Client: The target is large ribosomal subunit protein eL30 from Methanobrevibacter smithii, and the binder is a nanobody.

Target sequence: MMDVDRSIRVAVDTGDVTLGSEKSIQSLKLGKGQLVIVAANTPKDIVEDVEYYTNLSDIPSYTYEGSSVELGSVCGKPFTVATLIVNDPGDSTILDDLR

Starting design: EVQLVESGGGLVQPGGSLRLSCAASGFNIGLHTMSWVRQAPGKGLEWVATITNLNSSTDYVDSVKGRFTISRDNAKKSLYLQMNSLRAEDTAVYYCAKNLFRRNPDYIDYRGQGTLVTVSS

The predicted pose of the binder on its target:
Amino acid sequence: MMDVDRSIRVAVDTGDVTLGSEKSIQSLKLGKGQLVIVAANTPKDIVEDVEYYTNLSDIPSYTYEGSSVELGSVCGKPFTVATLIVNDPGDSTILDDLR
Amino acid sequence: EVQLVESGGGLVQPGGSLRLSCAASGFNIGLHTMSWVRQAPGKGLEWVATITNLNSSTDYVDSVKGRFTISRDNAKKSLYLQMNSLRAEDTAVYYCAKNLFRRNPDYIDYRGQGTLVTVSS
């Protein structure tokens, strides 16, 4: 059933994932990325920008059911992650799981 | 292949109600912003309503606020528009659209064939 946490971690470990809202939005403005994930507590201004750019470039996005502290932990990082963008899922099935 | 198929239109009297459906295939509607737009005879496209994917916010054009409700059912891969208190000026072909919302009205990634709503005595 749910292994979204594991699927995110595998993408971070084996693929190409950009962590952080500022860097993710910069990539989105260039039309880059395969999937964007935002934490449940992401500020509304950031969420609105993510929605705008992902829909403009036809990139899927969804909200992780946890805080930025939890998402950072899932990514194996000692810092919070409010937004991330998957550029290459590597060995992760995350793109297929969200079909 | 992305497909959107609208249904539920028809002829109704003023004050009546209709529920429009949009069946989506080839993508996950829960991962994209979805909208309804309409085109009245001899007019351009008018944005009607949006439901966002990240926080499920809804927004409506002023002329339909309080009368129309946008919703979606991700398990059924469907988008809905509940239209109450219909008026003659709501007569139009209604389309669902992927990735469209009010601040990007010129960008329509996909829409279906539309469903005709006629409100007439």

How does the nanobody sit?

Consultant: Every structure and outcome here comes from computation, not measurement. Numbering runs sequentially along each chain, without an antibody scheme.

In the binder's CDR1, L31 rests on target P60, Y62 and L98 and pairs backbones with S61. In CDR2, L54 nestles among target V38, V47, V50, E51, S61 and Y62. In CDR3, K98 forms a salt bridge with target D58. Each step makes replacements in the template, meaning the best design so far.

Client: The first step is L31N, F101N and D109S. Binder L31 has that hydrophobic seat, F101 touches target Y52, and D109 lies near the like-charged target D58. What would you anticipate?

Consultant: A large predicted decline. No reliable pose emerges, so contacts cannot explain it or single out a replacement.

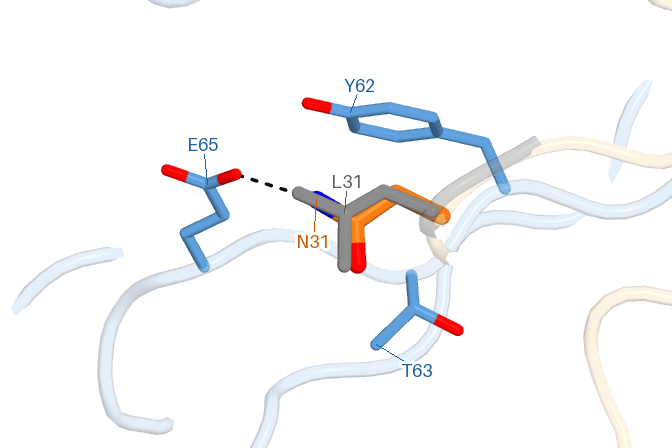
L31N near target Y62, T63 and E65, with the old binder overlaid on the new pose, the old side chain gray, the new orange and target residues blue. Each close-up shows one of several predicted models, with close polar atoms joined by dashes; only those that persist from model to model count as bonds in the text.

Client: Next come L31N, H32F, N55L and Y107R. Besides L31's contacts, binder H32 touches target P60, binder N55 grazes target V47 and E51, and Y107 grazes target N55 and L56. Which way does binding move?

Consultant: Neither way appreciably in the prediction, so the template stays. In a different pose, N31 hydrogen-bonds to target T63 and E65, F32 meets target Y62 and L98, and L55 covers target K44, V47, E48 and E51. Binder R107 nears target R99, and that repulsion may offset any gains.

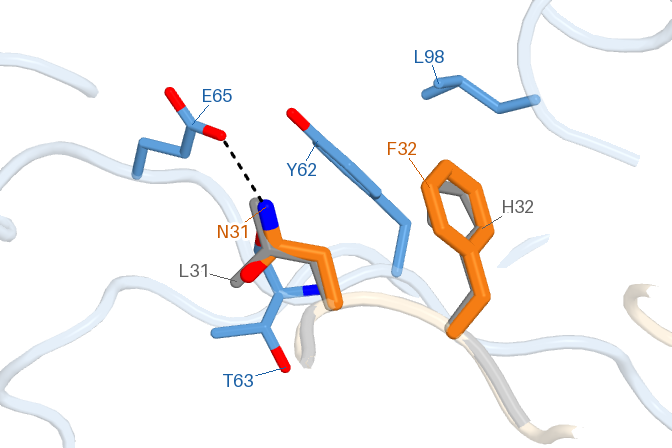
L31N and H32F with target Y62, T63, E65 and L98.

Client: Do G30T, L31T, N53S and Y107W affect binding? Binder G30 brushes target S61, L31 and N53 hydrogen-bond to it, and Y107 is peripheral.

Consultant: They seem to: predicted binding weakens greatly, with no dependable pose. Disturbing several neighbours of target S61 at once may be responsible.

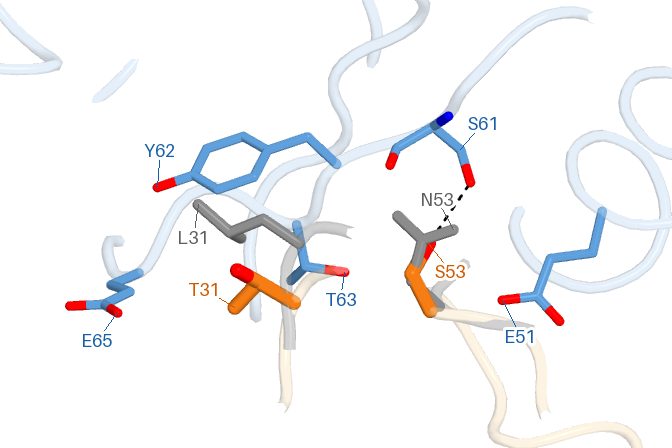
L31T and N53S near target S61, Y62 and T63.

Client: Take L31T, T52K and N99T. Alongside L31's contacts, binder T52 hydrogen-bonds to target E51, and N99 to target D58. Is this variant predicted to bind more tightly?

Consultant: No, it is predicted to hold far less tightly, and its placement is uncertain. Lysine might seem suited to a glutamate, but these replacements may disrupt several anchors together.

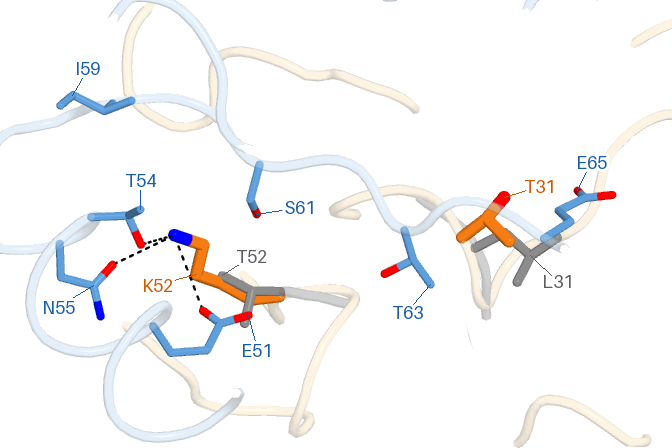
L31T and T52K near target E51, N55 and S61.

Client: Do G30S, F101W and R103W reduce the computed affinity? Binder G30 skims target S61, while F101 and R103 lean on target Y52.

Consultant: Yes, predicted affinity falls. W101 spreads over target E51, Y52 and N55, but S30 and W103 find no lasting partner. Binder L31 also loses target Y62 and L98, so the added bulk may shift the fit.

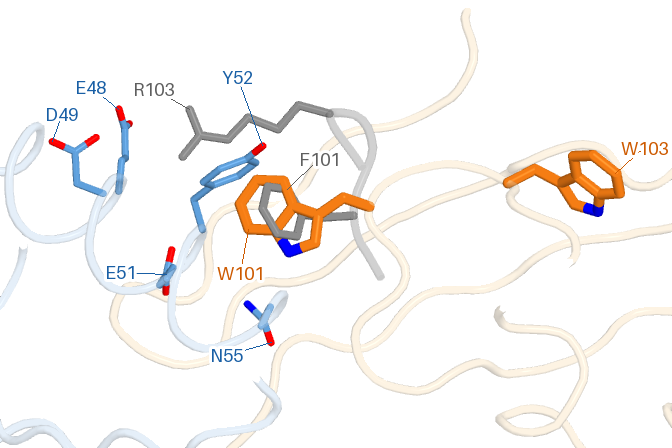
F101W and R103W with target E51, Y52 and N55.

Client: Are I29L, H32F and Y107R likely to be harmful? Binder I29 has no stable contact, H32 touches target P60, and Y107 grazes target N55 and L56.

Consultant: No, they are predicted to be beneficial, and this becomes the template. F32 lies across target D58, I59 and P60, while R107 hydrogen-bonds to the backbone of target N55 and L56. L29 stays out of contact. A nonpolar ring plausibly suits isoleucine and proline, though the credit cannot be divided.

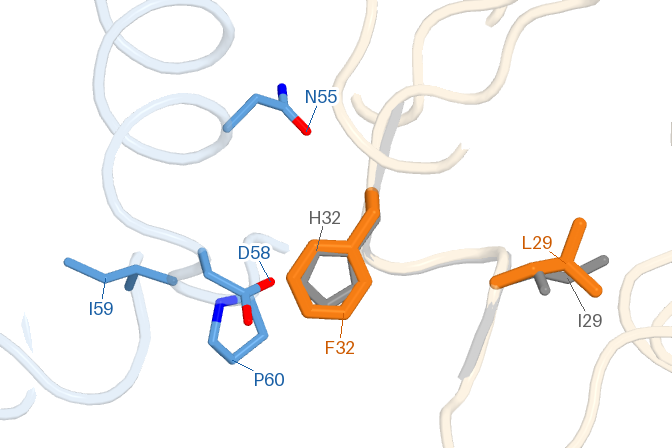
H32F and I29L with target D58, I59 and P60.

Client: What would you expect from N28A, N99Y and R103I? Binder N28 hydrogen-bonds to target L98's backbone and N99 to target D58, while R103 touches target Y52.

Consultant: A steep decline in modelled binding. Y99 still bonds to target D58, but A28 merely rests on target R99, and I103 disengages. Alanine's inability to make a side-chain hydrogen bond, or tyrosine's bulk, may contribute.

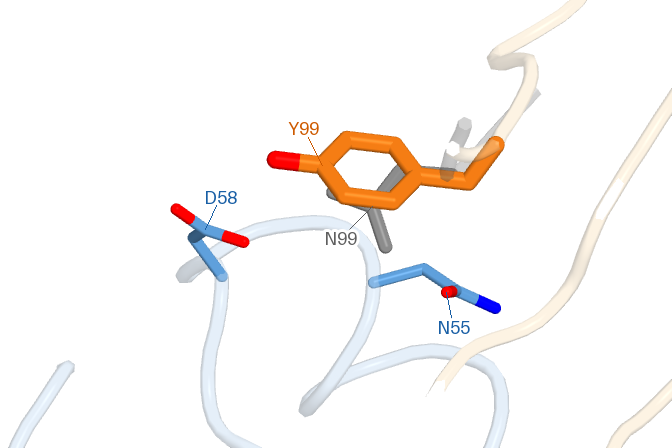
N99Y with target N55 and D58.

Client: Now L31T, L54W and R107V. Both binder leucines occupy their hydrophobic seats, and R107 holds the backbone of target N55 and L56. Which direction does binding take?

Consultant: Sharply downward in the prediction, without a trustworthy pose. Tryptophan may be too large for the hollow around target V47 and V50, although it is not tested alone.

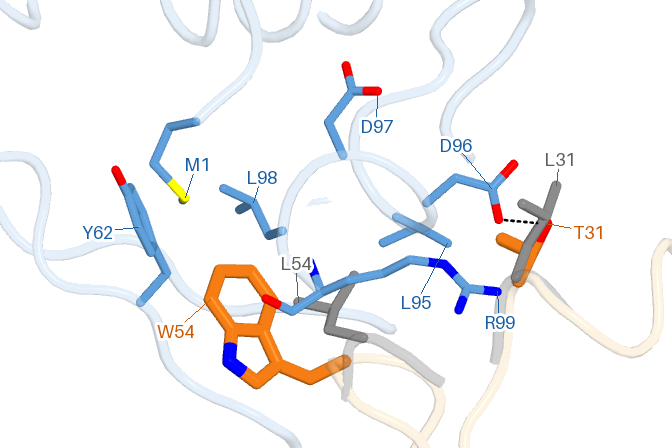
L54W and L31T, with the old binder overlaid on the new pose, near target Y62, D97 and L98.

Client: Tell me whether L31N, F101L and I108R matter. Binder L31 sits on target P60, Y62 and L98, F101 now touches target N55, and I108 has no regular partner.

Consultant: They seem to: predicted binding weakens greatly. The pose changes, with N31 moving to target Y62, T63 and E65, L101 meeting target D58 and I59, and R108 unengaged. The contacts alone don't explain so large a loss.

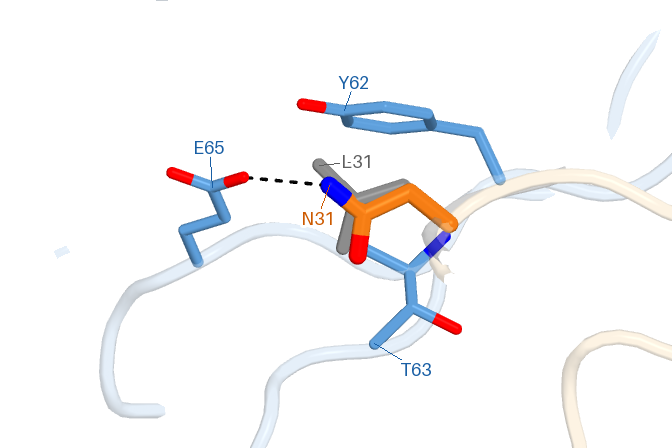
L31N with target Y62, T63 and E65.

Client: With N28Q, T52H and N55R, is tighter binding predicted? Binder N28 bonds to target L98 and T52 to target E51, while binder N55 only brushes target V47 and E51.

Consultant: No, predicted binding is about as tight, so they are not kept. Q28 bonds to target R99's backbone, H52 keeps target E51, and R55 forms salt bridges with target E48 and E51. Binder L54 loses target V38 and its backbone bond to E51, perhaps cancelling the benefit.

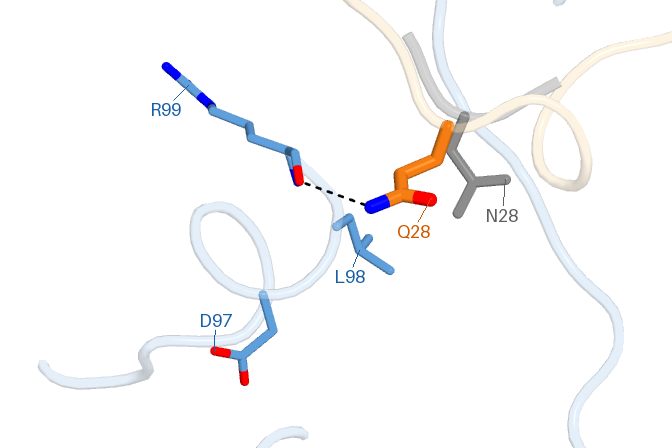
N28Q with target D97, L98 and R99.

Client: Do T33Q, N53P and D109S lower the expected affinity? Binder T33 hydrogen-bonds to target N55 and N53 to target S61, while D109 currently has no lasting contact.

Consultant: Yes, predicted affinity drops sharply. In an altered pose, Q33 disengages, P53 only skims target E51 and T63, and S109 rests on target R99. Proline cannot donate hydrogen bonds and constrains the loop, which may cost the hold on target S61.

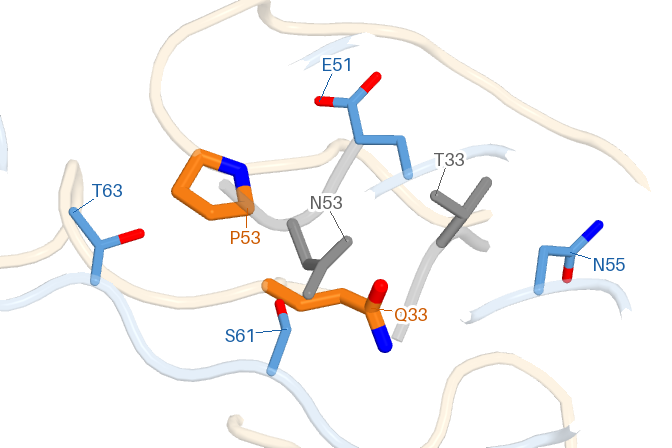
N53P and T33Q with target E51, N55, S61 and T63.

Client: Are N53H, K98Y and N99H likely to hurt? Binder N53 bonds to target S61, and K98 and N99 both engage target D58.

Consultant: Yes, they are predicted to be very harmful, and no pose is convincing. Changing both partners of target D58, including the positive charge, is a plausible cause.

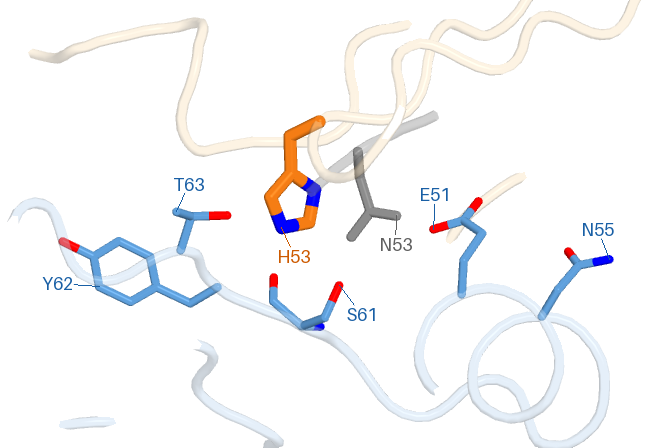
N53H near target E51, S61, Y62 and T63.

Client: What would you anticipate from N55L, S56G and R103D? Binder N55 grazes target V47 and E51, S56 is unengaged, and R103 leans on target Y52.

Consultant: A predicted improvement, and all three enter the template. L55 covers target K44, V47, E48 and E51 and adds a backbone hydrogen bond to E51. G56 brushes that glutamate, while D103 makes no stable contact. Leucine probably suits the valine and the carbon stems of the charged side chains, though its share is not isolated.

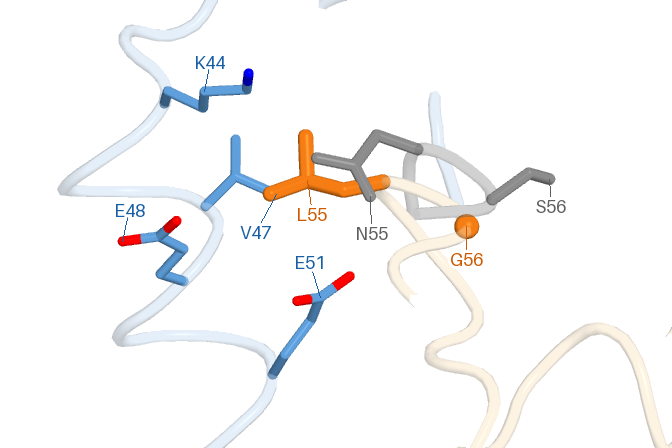
N55L and S56G with target K44, V47, E48 and E51.

Client: Give me the direction for L31N, T33Q and L100V. Binder L31 keeps its usual seat, T33 rests on target N55, and L100 just reaches that same residue.

Consultant: No real change is predicted, so the template stands. N31 retains the backbone pairing with target S61 and bonds to target L98's backbone. Q33 makes a backbone bond to target N55, and V100 is unengaged. Binder N28 gains bonds to target D97 and R99, perhaps balanced by lost packing, including binder L54's against target V38.

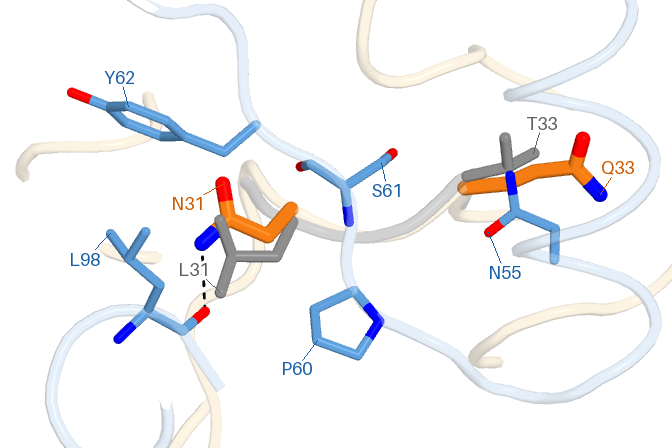
L31N and T33Q with target N55, P60, S61 and L98.

Client: Do F32I, F101H and R107V have an effect? Binder F32 spans target D58, I59 and P60, F101 touches target Y52 and N55, and R107 now lacks a regular partner.

Consultant: They seem to: modelled binding weakens. I32 reaches only target D58, H101 skims target L56, and V107 stays free. Binder N99 also loses its hydrogen bond to target D58. Uncovering target I59 and P60 may be part of the cost.

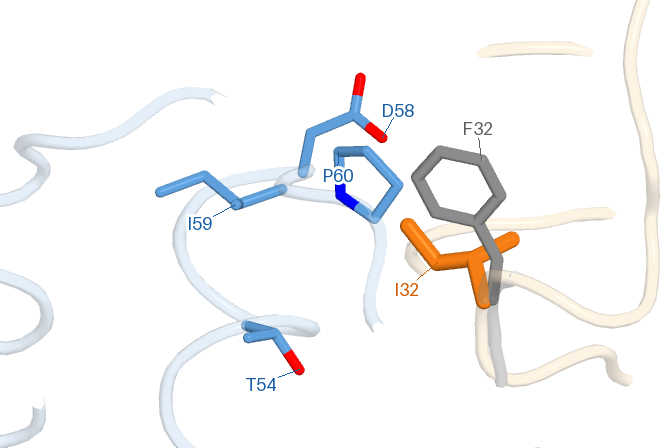
F32I with target D58, I59 and P60.

Client: Is tighter binding expected with L29I, F32H, F101I and R107Y? The binder's two phenylalanines have those same contacts, while L29 and R107 have none that last.

Consultant: No, predicted binding is looser. H32 touches only target P60, the other three are unengaged, and binder L55 loses target K44. This again suggests that phenylalanine's broader coverage at binder position 32 is useful.

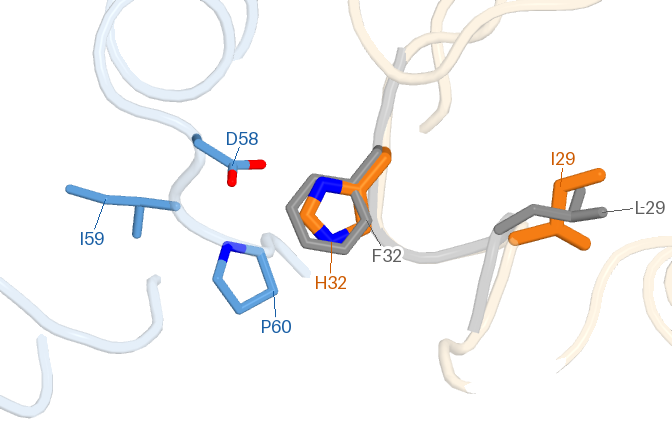
F32H and L29I with target D58, I59 and P60.

Client: Do T33S, N53H and R107L reduce modelled affinity? Binder T33 rests on target N55, N53 bonds to target S61, and R107 is free.

Consultant: No, predicted affinity stays about level, and the template is unchanged. S33 hydrogen-bonds to target N55, H53 preserves both bonds to target S61, and L107 remains free. Histidine appears tolerated here, which points toward K98Y or N99H in the earlier decline involving N53H.

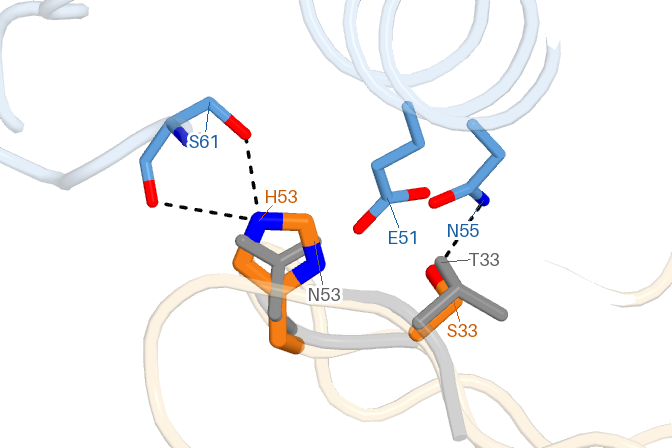
N53H and T33S with target E51, N55 and S61.

Client: Would G30K, D103L and D109Q be harmful? Binder G30 brushes target S61, D103 has no partner, and D109 lies near target D58.

Consultant: Yes, harm is predicted. The pose shifts: L103 meets target S57 and D58, K30 grazes target E65, and Q109 grazes target D96 and R99. The rearrangement may outweigh any relief of charge repulsion.

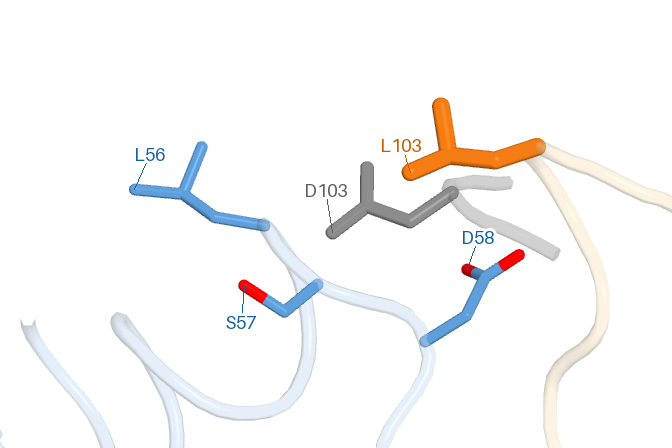
D103L with target L56, S57 and D58.

Client: What would you expect from L31N, T33Q, L100V and F101N? Binder L31 sits on target P60, Y62 and L98, T33 and L100 adjoin target N55, and F101 touches target Y52 and N55.

Consultant: A predicted improvement, and all four are kept. N31 bonds to the backbone of target S61 and L98, Q33 rests on target N55, and V100 makes a backbone bond to it. Binder N28 gains bonds to the backbone of target D97 and R99. The first three replacements together are neutral on this template, so F101N makes the difference in this setting. N101 has no stable contact, so removing the ring may help indirectly, by letting the loops settle.

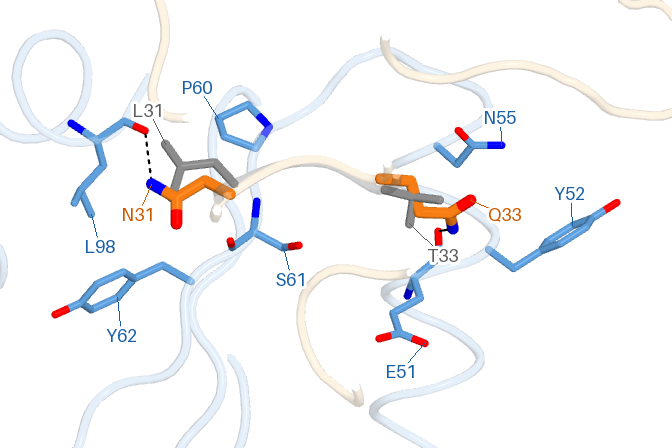
L31N and T33Q with target N55, S61, Y62 and L98.

Client: Which design is best overall?

Consultant: That one, which is predicted to bind far better than the start and has a confidently modelled interface. It carries I29L, L31N, H32F, T33Q, N55L, S56G, L100V, F101N, R103D and Y107R.

Final design: EVQLVESGGGLVQPGGSLRLSCAASGFNLGNFQMSWVRQAPGKGLEWVATITNLLGSTDYVDSVKGRFTISRDNAKKSLYLQMNSLRAEDTAVYYCAKNVNRDNPDRIDYRGQGTLVTVSS

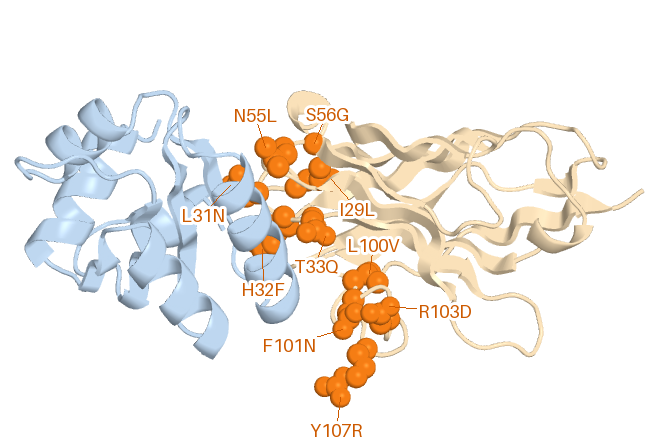
The whole final complex, with the target pale blue, the binder pale orange and side chains that differ from the start as orange spheres.

Client: So what does this target want from a binder?

Consultant: The predictions favor nonpolar side chains on two patches: leucines at binder positions 54 and 55 against the target helix around V47 and E51, and phenylalanine at 32 over target I59 and P60. Around these they favor hydrogen bonding, from binder N28 to the target backbone at D97 to R99, T52 to target E51, and N53 to target S61, with histidine tolerated at the latter two. Binder K98 and N99 supply a positive charge and a hydrogen bond for target D58, while Q33 and V100 meet target N55.

Binder position 31 depends on context: asparagine there features in an improvement only alongside Q33, V100 and N101, with its backbone pairing to target S61 intact. The predictions disfavor combinations with threonine at 31, proline at 53, tryptophan at 54, or replacement of F32, K98 or N99. Since those come with other changes, each is a caution rather than a proven cause.